Designing a nanobody against a Planctomycetota DUF1801 protein

The target is a DUF1801 domain-containing protein from Planctomycetota, possibly just one domain of it: MAKAVLKSAKTKASVASFVNKQSPQQKKESKALVKIMREVTGSKPAMWGESLIGFGDVHLKYASGRELDWFKIGFSPRKNNLSLYVLCESPLVDSLLNQLGPHKRGKGCLYIRSLDIIDLTVLEKIIKLASKFKKGGCV

The starting nanobody is: QVQLQESGGGLVQAGGSLRLSCAASGSLSSNIMVGWYRQAPGKQREFVAISLGGVPDYAGSVKGRFTISRDNAKNTVYLQMNSLEPEDTAVYYCNVDRGLRDYWGQGTQVTVSA

Here is the predicted structure of the unmutated complex.
Amino acid sequence: MAKAVLKSAKTKASVASFVNKQSPQQKKESKALVKIMREVTGSKPAMWGESLIGFGDVHLKYASGRELDWFKIGFSPRKNNLSLYVLCESPLVDSLLNQLGPHKRGKGCLYIRSLDIIDLTVLEKIIKLASKFKKGGCV
Amino acid sequence: QVQLQESGGGLVQAGGSLRLSCAASGSLSSNIMVGWYRQAPGKQREFVAISLGGVPDYAGSVKGRFTISRDNAKNTVYLQMNSLEPEDTAVYYCNVDRGLRDYWGQGTQVTVSA
């Protein structure tokens, strides 16, 4: 991966404070995602930029010799959806997405409107898969 | 609690084949993610193969040479390793995910001589 795009940086801001400021629905969903991702990664959540909650630490080294610290998986509650940084390049991902329920797929990102309209067990498998061999979140 | 026991490792010449087995003490179903990882001396454990719902995936370095399979009736996961190379020398670990928990075997040594 060429290092031509700046990434959000890890901050010292409180994840709990950020989550507690969300709408009641987003707070509920954020707490559920924090529980799942913390258990899957064994890592404490950290804020990245203003609204990204990341789990795990990966060290990226590019062909140029430049190095970058990034998170392994994460999410961002948005006004109208959840952005989930949980996609990897695997044929298992396509099979799981077909079972998930309503969603949109971007480059490395998964977008859902709400946890209430998808199969959470399938989402847990997507998150677990991402934790096994994926570098960072959406790039 | 799932206990895993690997077998089938050993010494083999380059170009040879081995079949690893992993016996699980608990029930395996198609909804359980199973896999193989390996660790060479002085290196980090690395992904080799994974299977969920009959769909496999492989590390690029082993794709086309290795095949993961399983027999759910026997609670056993397999790794068929063909066209072995000295770079495949490692301890191979079986991995099973149940819910959010990972289970690992003790590993089996594979040594590929030139």

Residues are numbered sequentially along each chain, not by an antibody scheme. All structures and outcomes here come from computation, not experiment.

The site is mostly helical, with a greasy patch beside a charged one. The nanobody's CDR2 covers target P91, L92 and L96 and hydrogen-bonds to the target loop residue S90. M33 in CDR1 rests on target L129 and K132, and framework F47 meets target F133. CDR3 faces the charged patch, made of target E39, E124, K128 and K132.

Each candidate makes one substitution in the nanobody and is compared with the parent sequence, meaning the best design up to that point.

1. L52F enlarges a CDR2 leucine that rests against target L92 and L96. It is predicted to reduce affinity sharply compared with the parent sequence. No reliable binding pose emerges, so there are no new contacts to read. A rigid ring may simply fit this spot less well than a branched aliphatic side chain.

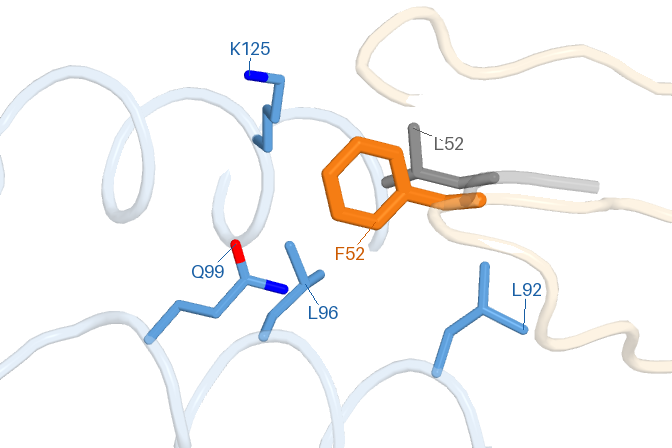
L52F near target L92, L96, Q99 and K125, with the old side chain in gray, the new one in orange and target residues in blue. Dashes in these pictures mark polar contacts in a single prediction; the text goes by what most predictions agree on, which may be fewer bonds.

2. R101Q removes a CDR3 charge that only grazes target K128. Against the parent sequence, the prediction is weaker binding. The glutamine brushes target E39 and K128, which explains little, though arginine may have offered some longer-range attraction to the acidic E39.

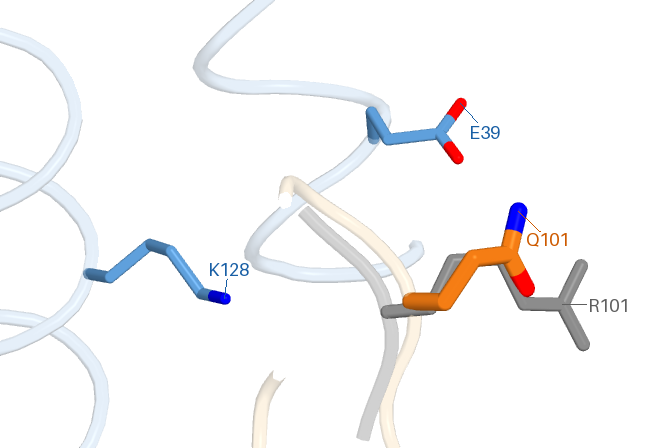
R101Q beside target E39 and K128.

3. L100F replaces the CDR3 leucine lying against target E39 and E124. If tested, it should come out far behind the parent sequence. The complex cannot be modelled with confidence, so poor accommodation of the ring is only a guess.

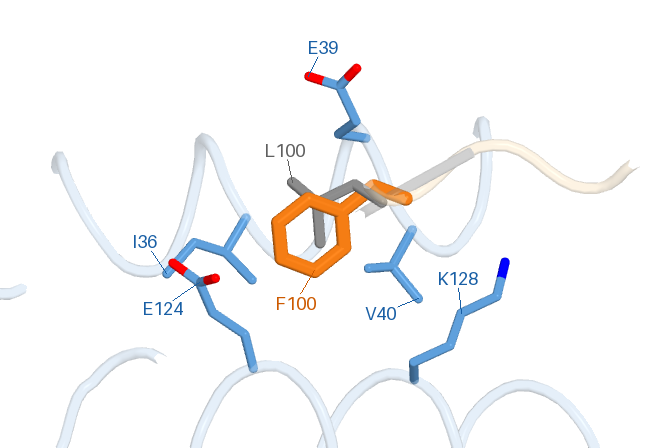
L100F with target I36, E39, V40, E124 and K128.

4. P56T swaps out a CDR2 proline at the fringe of target P91 and L92. This substitution is predicted to enhance affinity, and it joins the parent sequence. Threonine touches the same pair just as lightly, so contacts do not explain the gain. Releasing proline's backbone constraint may help the loop settle.

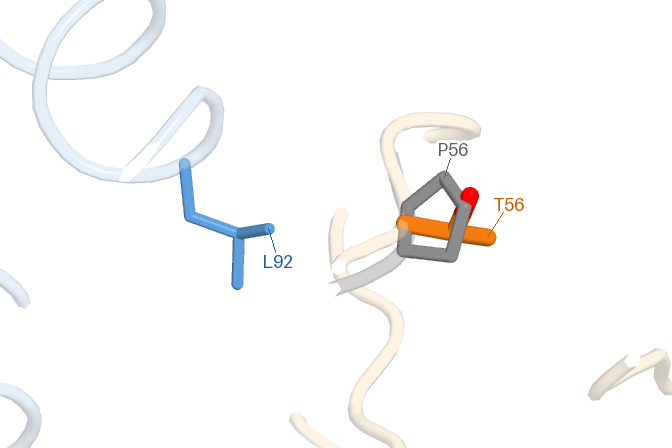
P56T next to target L92.

5. D57V replaces the CDR2 aspartate that hydrogen-bonds to target S90 and leans on P91. Computed binding is weaker than for the parent sequence. Valine contacts target P91, L92 and V139 but cannot make the hydrogen bond, and the nanobody's M33 loses touch with target K132. The extra nonpolar contact apparently does not make up for these losses.

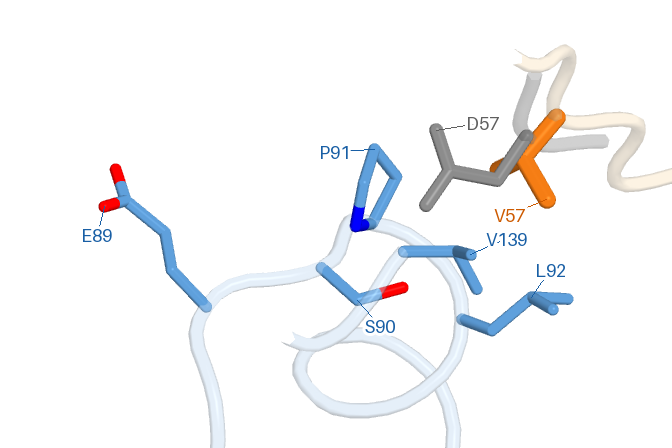
D57V among target E89, S90, P91, L92 and V139.

6. L100A trims the leucine on target E39 and E124 to a methyl group. It is expected to finish behind the parent sequence. Alanine only skims target K128, and the backbone hydrogen bond from nanobody N31 to target K125 disappears, although nanobody D97 gains contact with target K132. Leucine probably earns its place by covering the nonpolar stems of the two glutamates.

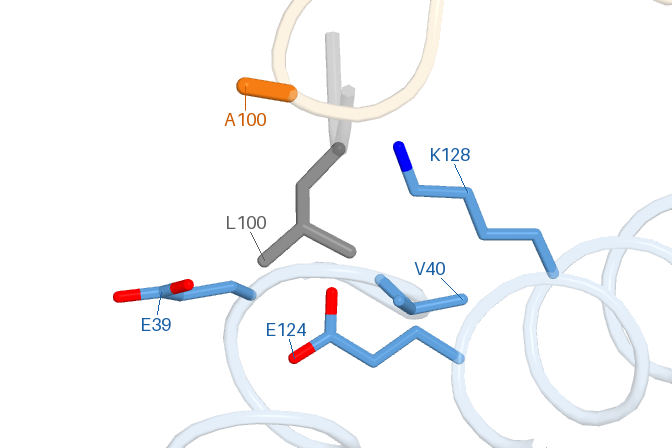
L100A with target E39, V40, E124 and K128.

7. L100F returns, now on the parent sequence carrying P56T, where leucine still meets target E39 and E124. It is predicted to reduce affinity. This time there is a pose, with the ring reaching target I36 and V40 as well as both glutamates. As with alanine, nanobody D97 gains contact with target K132 while N31 loses its bond to target K125. Either change in size may shift how the nanobody sits.

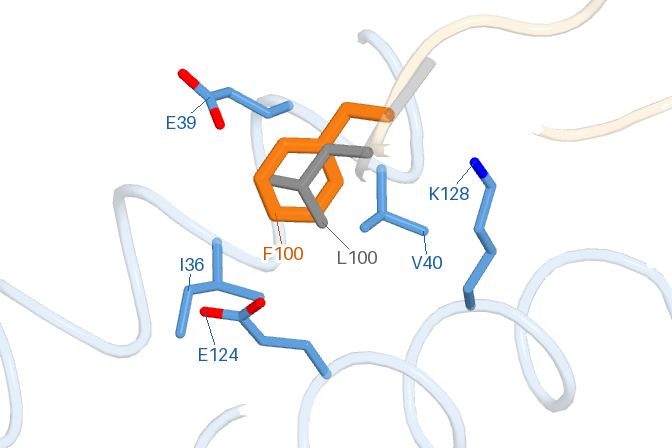
L100F alongside target I36, E39, V40, E124 and K128.

8. D57G removes the side chain that engages target S90 and P91. The prediction is much weaker binding than the parent sequence, with no dependable pose. Glycine offers neither a polar group nor packing surface, and it may also loosen CDR2.

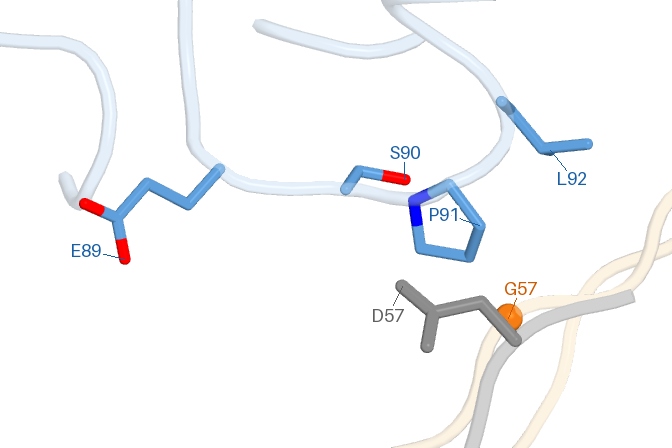
D57G near target E89, S90, P91 and L92.

9. I50F puts a ring in place of the CDR2 isoleucine touching target L92 and K132. In a test, it should trail the parent sequence by a wide margin. Phenylalanine keeps both contacts and adds target L129, but nanobody M33 loses target K132 and nanobody L52 loses target L92. The ring seems to gain its contact at its neighbors' expense.

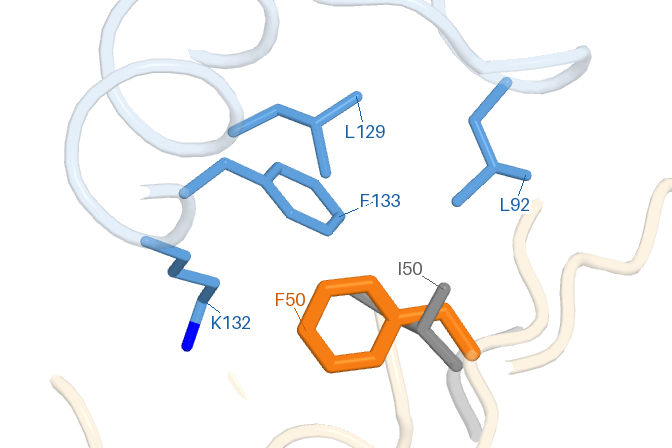
I50F with target L92, L129, K132 and F133.

10. L52Y brings a polar aromatic to the position covering target L92 and L96. Predicted affinity drops steeply from the parent sequence. Tyrosine still reaches both leucines, while nanobody Y37 gains a hydrogen bond to target K132 and M33 loses contact with that lysine. Those changes hardly explain so large a drop, but both aromatics have now fared badly here, which points to shape.

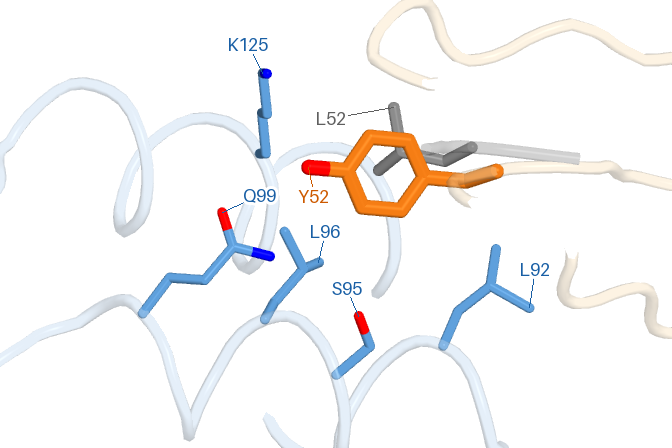
L52Y near target L92, S95, L96, Q99 and K125.

11. G99R adds a long, positive side chain to CDR3, where glycine makes only glancing contact with target K128. Modelled binding is stronger, and the substitution is carried into the parent sequence. Arginine just reaches target E39, and nanobody D97 loses its salt bridge to target K132. The contacts offer no clear reason for the gain, though attraction to E39 or a less flexible loop could contribute.

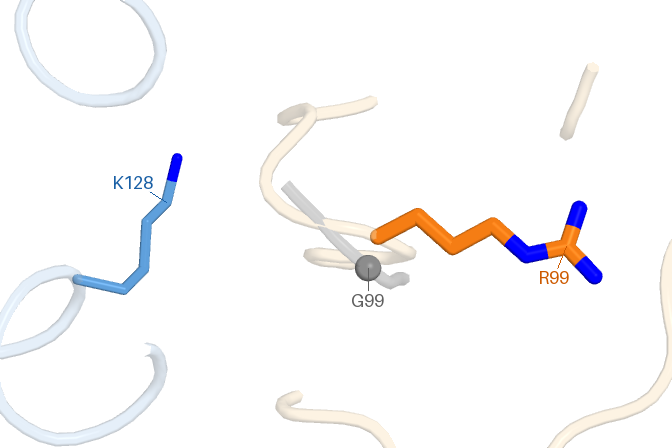
G99R beside target K128.

12. D57S puts a smaller, neutral polar residue in place of the aspartate at target S90 and P91. It should come out far behind the parent sequence if tested. Serine holds neither contact and meets target L92 instead, which nanobody L52 lets go of. Valine, the only replacement seen to keep P91, suffered least, so both packing and the carboxylate may matter here.

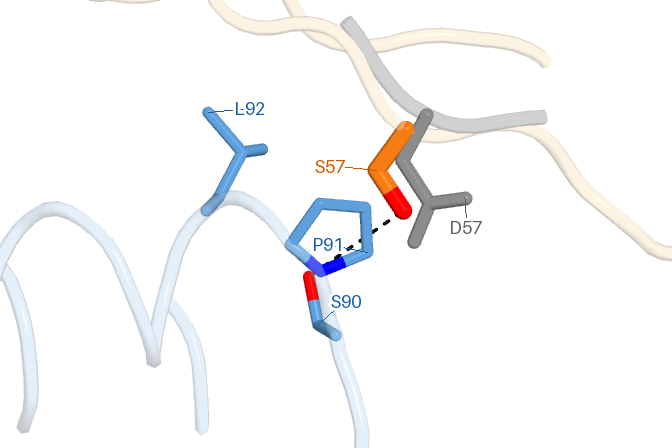
D57S with target S90, P91 and L92.

13. D97W replaces a CDR3 aspartate that now lies against target K128 and forms a salt bridge with it. Affinity is predicted to rise, and this candidate becomes the parent sequence. Tryptophan spreads across target E124, K125 and K128, and its broad ring probably suits the long hydrocarbon stems of these charged residues.

The rest of the interface adjusts too. Nanobody M33 and L52 gain contact with target K125, and Y37 hydrogen-bonds to target K132. Meanwhile, M33's contact and N95's hydrogen bond with that lysine are lost, as is the bond from nanobody D57 to target S90. That last bond is evidently dispensable in this model.

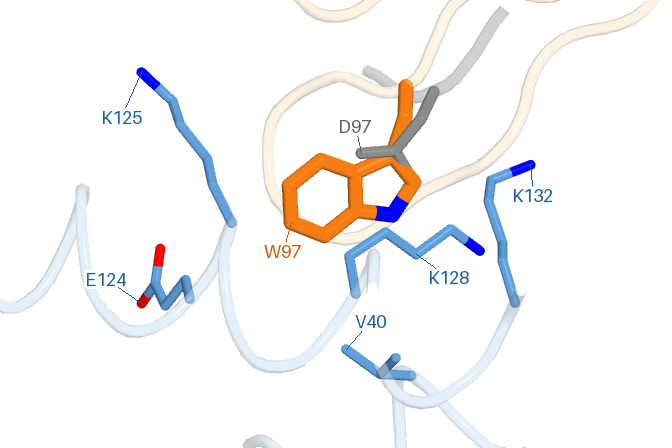
D97W among target V40, E124, K125, K128 and K132.

14. N95L makes a CDR3 asparagine nonpolar, at a position now only brushing target K132. The computed result is weaker binding than the parent sequence. Leucine makes equally little contact. Nanobody L100 gains target V40 and D102 gains a salt bridge to target K132, but Y37 loses its bond to that lysine and M33 loses target K125. Asparagine may help maintain the polar arrangement around K132.

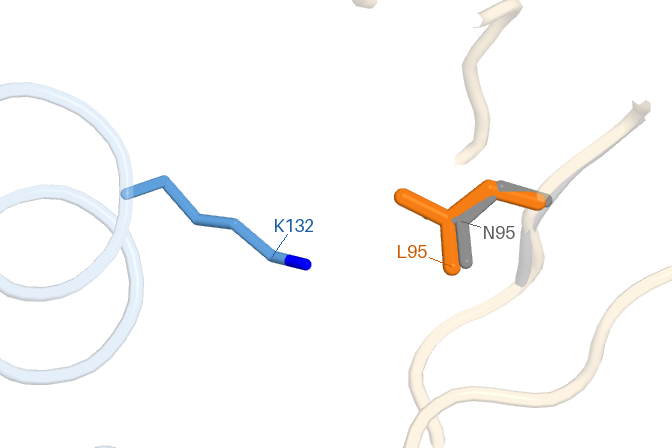
N95L next to target K132.

15. D102Y replaces the CDR3 aspartate that forms a salt bridge with target K128. If tested, it is expected to fall well short of the parent sequence. No trustworthy pose is found. A small acid plausibly suits this lysine-rich edge better than a bulky neutral ring.

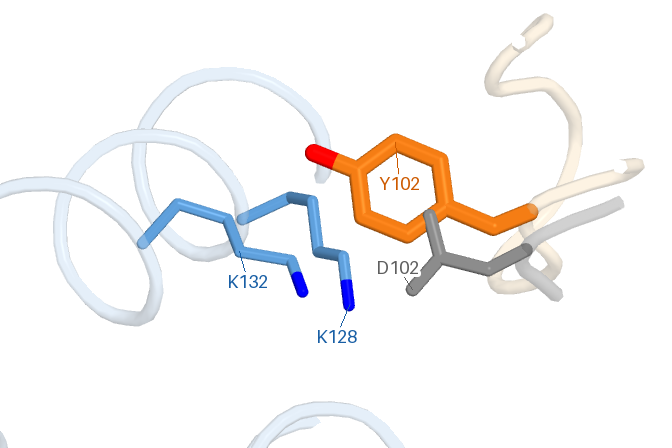
D102Y near target K128 and K132.

16. L100V shortens the leucine spanning target E39 and E124 by one carbon. It is predicted to lower affinity relative to the parent sequence. Valine keeps E39 but loses E124, and a new salt bridge from nanobody D102 to target K132 does not compensate. With alanine and phenylalanine also behind, leucine looks like the best-sized residue tried here.

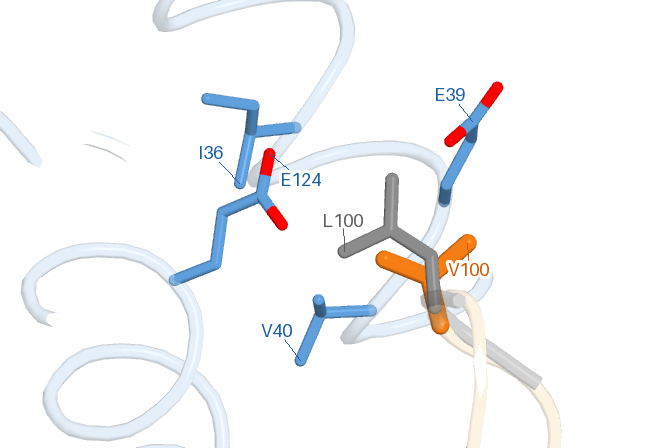
L100V with target I36, E39, V40 and E124.

17. L52G strips away the leucine that now touches target L92, L96 and K125. Against the parent sequence, predicted binding is far weaker, and the pose is too uncertain to interpret. Since both removing this side chain and enlarging it are costly, the spot appears to need a close aliphatic fit.

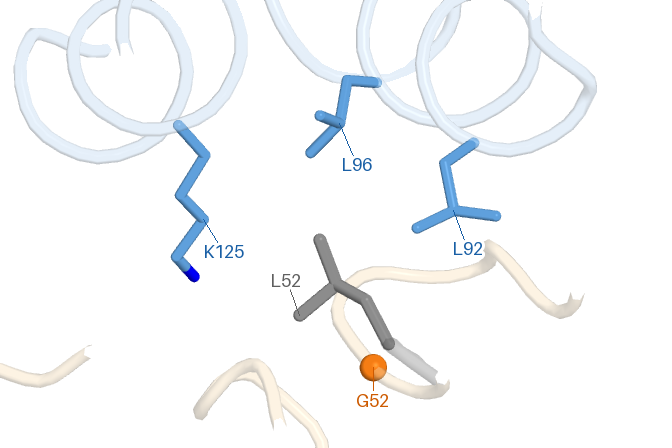
L52G laid onto the parent sequence's pose, with target L92, L96 and K125.

18. D102E keeps the charge paired with target K128 and extends it by one carbon. It should come out behind the parent sequence in a test. Glutamate forms salt bridges with both target K128 and K132, and nanobody Y37 gains packing against K132, so the contacts do not explain the loss. The longer, more flexible side chain may cost more to hold in place.

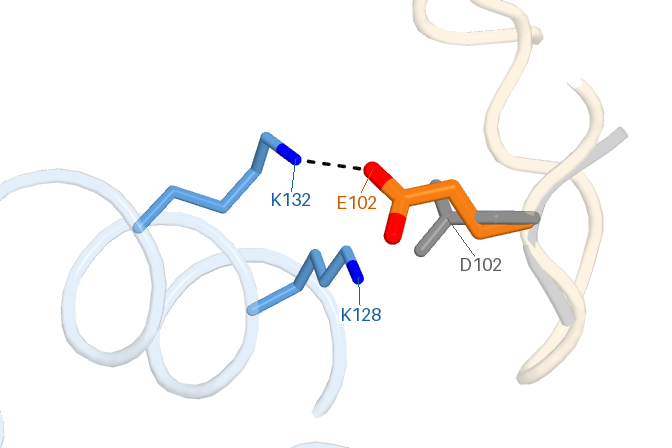
D102E beside target K128 and K132.

The best design overall is P56T+D97W+G99R. It is predicted to bind far better than the starting nanobody, and its interface is modelled with confidence: QVQLQESGGGLVQAGGSLRLSCAASGSLSSNIMVGWYRQAPGKQREFVAISLGGVTDYAGSVKGRFTISRDNAKNTVYLQMNSLEPEDTAVYYCNVWRRLRDYWGQGTQVTVSA

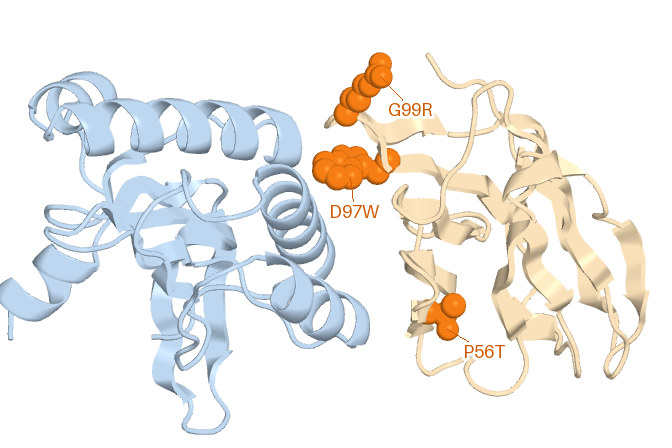
The final complex, with the target in pale blue, the nanobody in pale orange and the side chains that differ from the start as orange spheres.

So what does this target want? On its greasy patch, the predictions favor medium-sized aliphatic side chains. Nanobody I50 sits on target L92 and F133, and L52 on target L92, L96 and K125. Nanobody V55 and F47 complete the cover, though neither was varied. Aspartate remains the preferred residue at nanobody position 57, against target P91.

On the charged patch, the predictions favor covering side-chain stems while pairing selected charges. Nanobody W97 lies across target E124, K125 and K128, and L100 spans target E39 and E124. Nanobody R101 forms a salt bridge with target E39, and D102 forms one with target K128. Nanobody M33 adds packing on target K125, K128 and L129, while Y37 and the N31 backbone hydrogen-bond to target K132 and K125, respectively. At the margins, the models prefer T56, R99 and N95 in the nanobody, despite little direct contact.

The predictions argue against aromatics at nanobody positions 50, 52, 100 and 102, against shrinking 52, 57 or 100, and against neutralizing R101 or lengthening D102. Extra contacts alone are a poor guide, since several candidates gain them and still lose predicted affinity.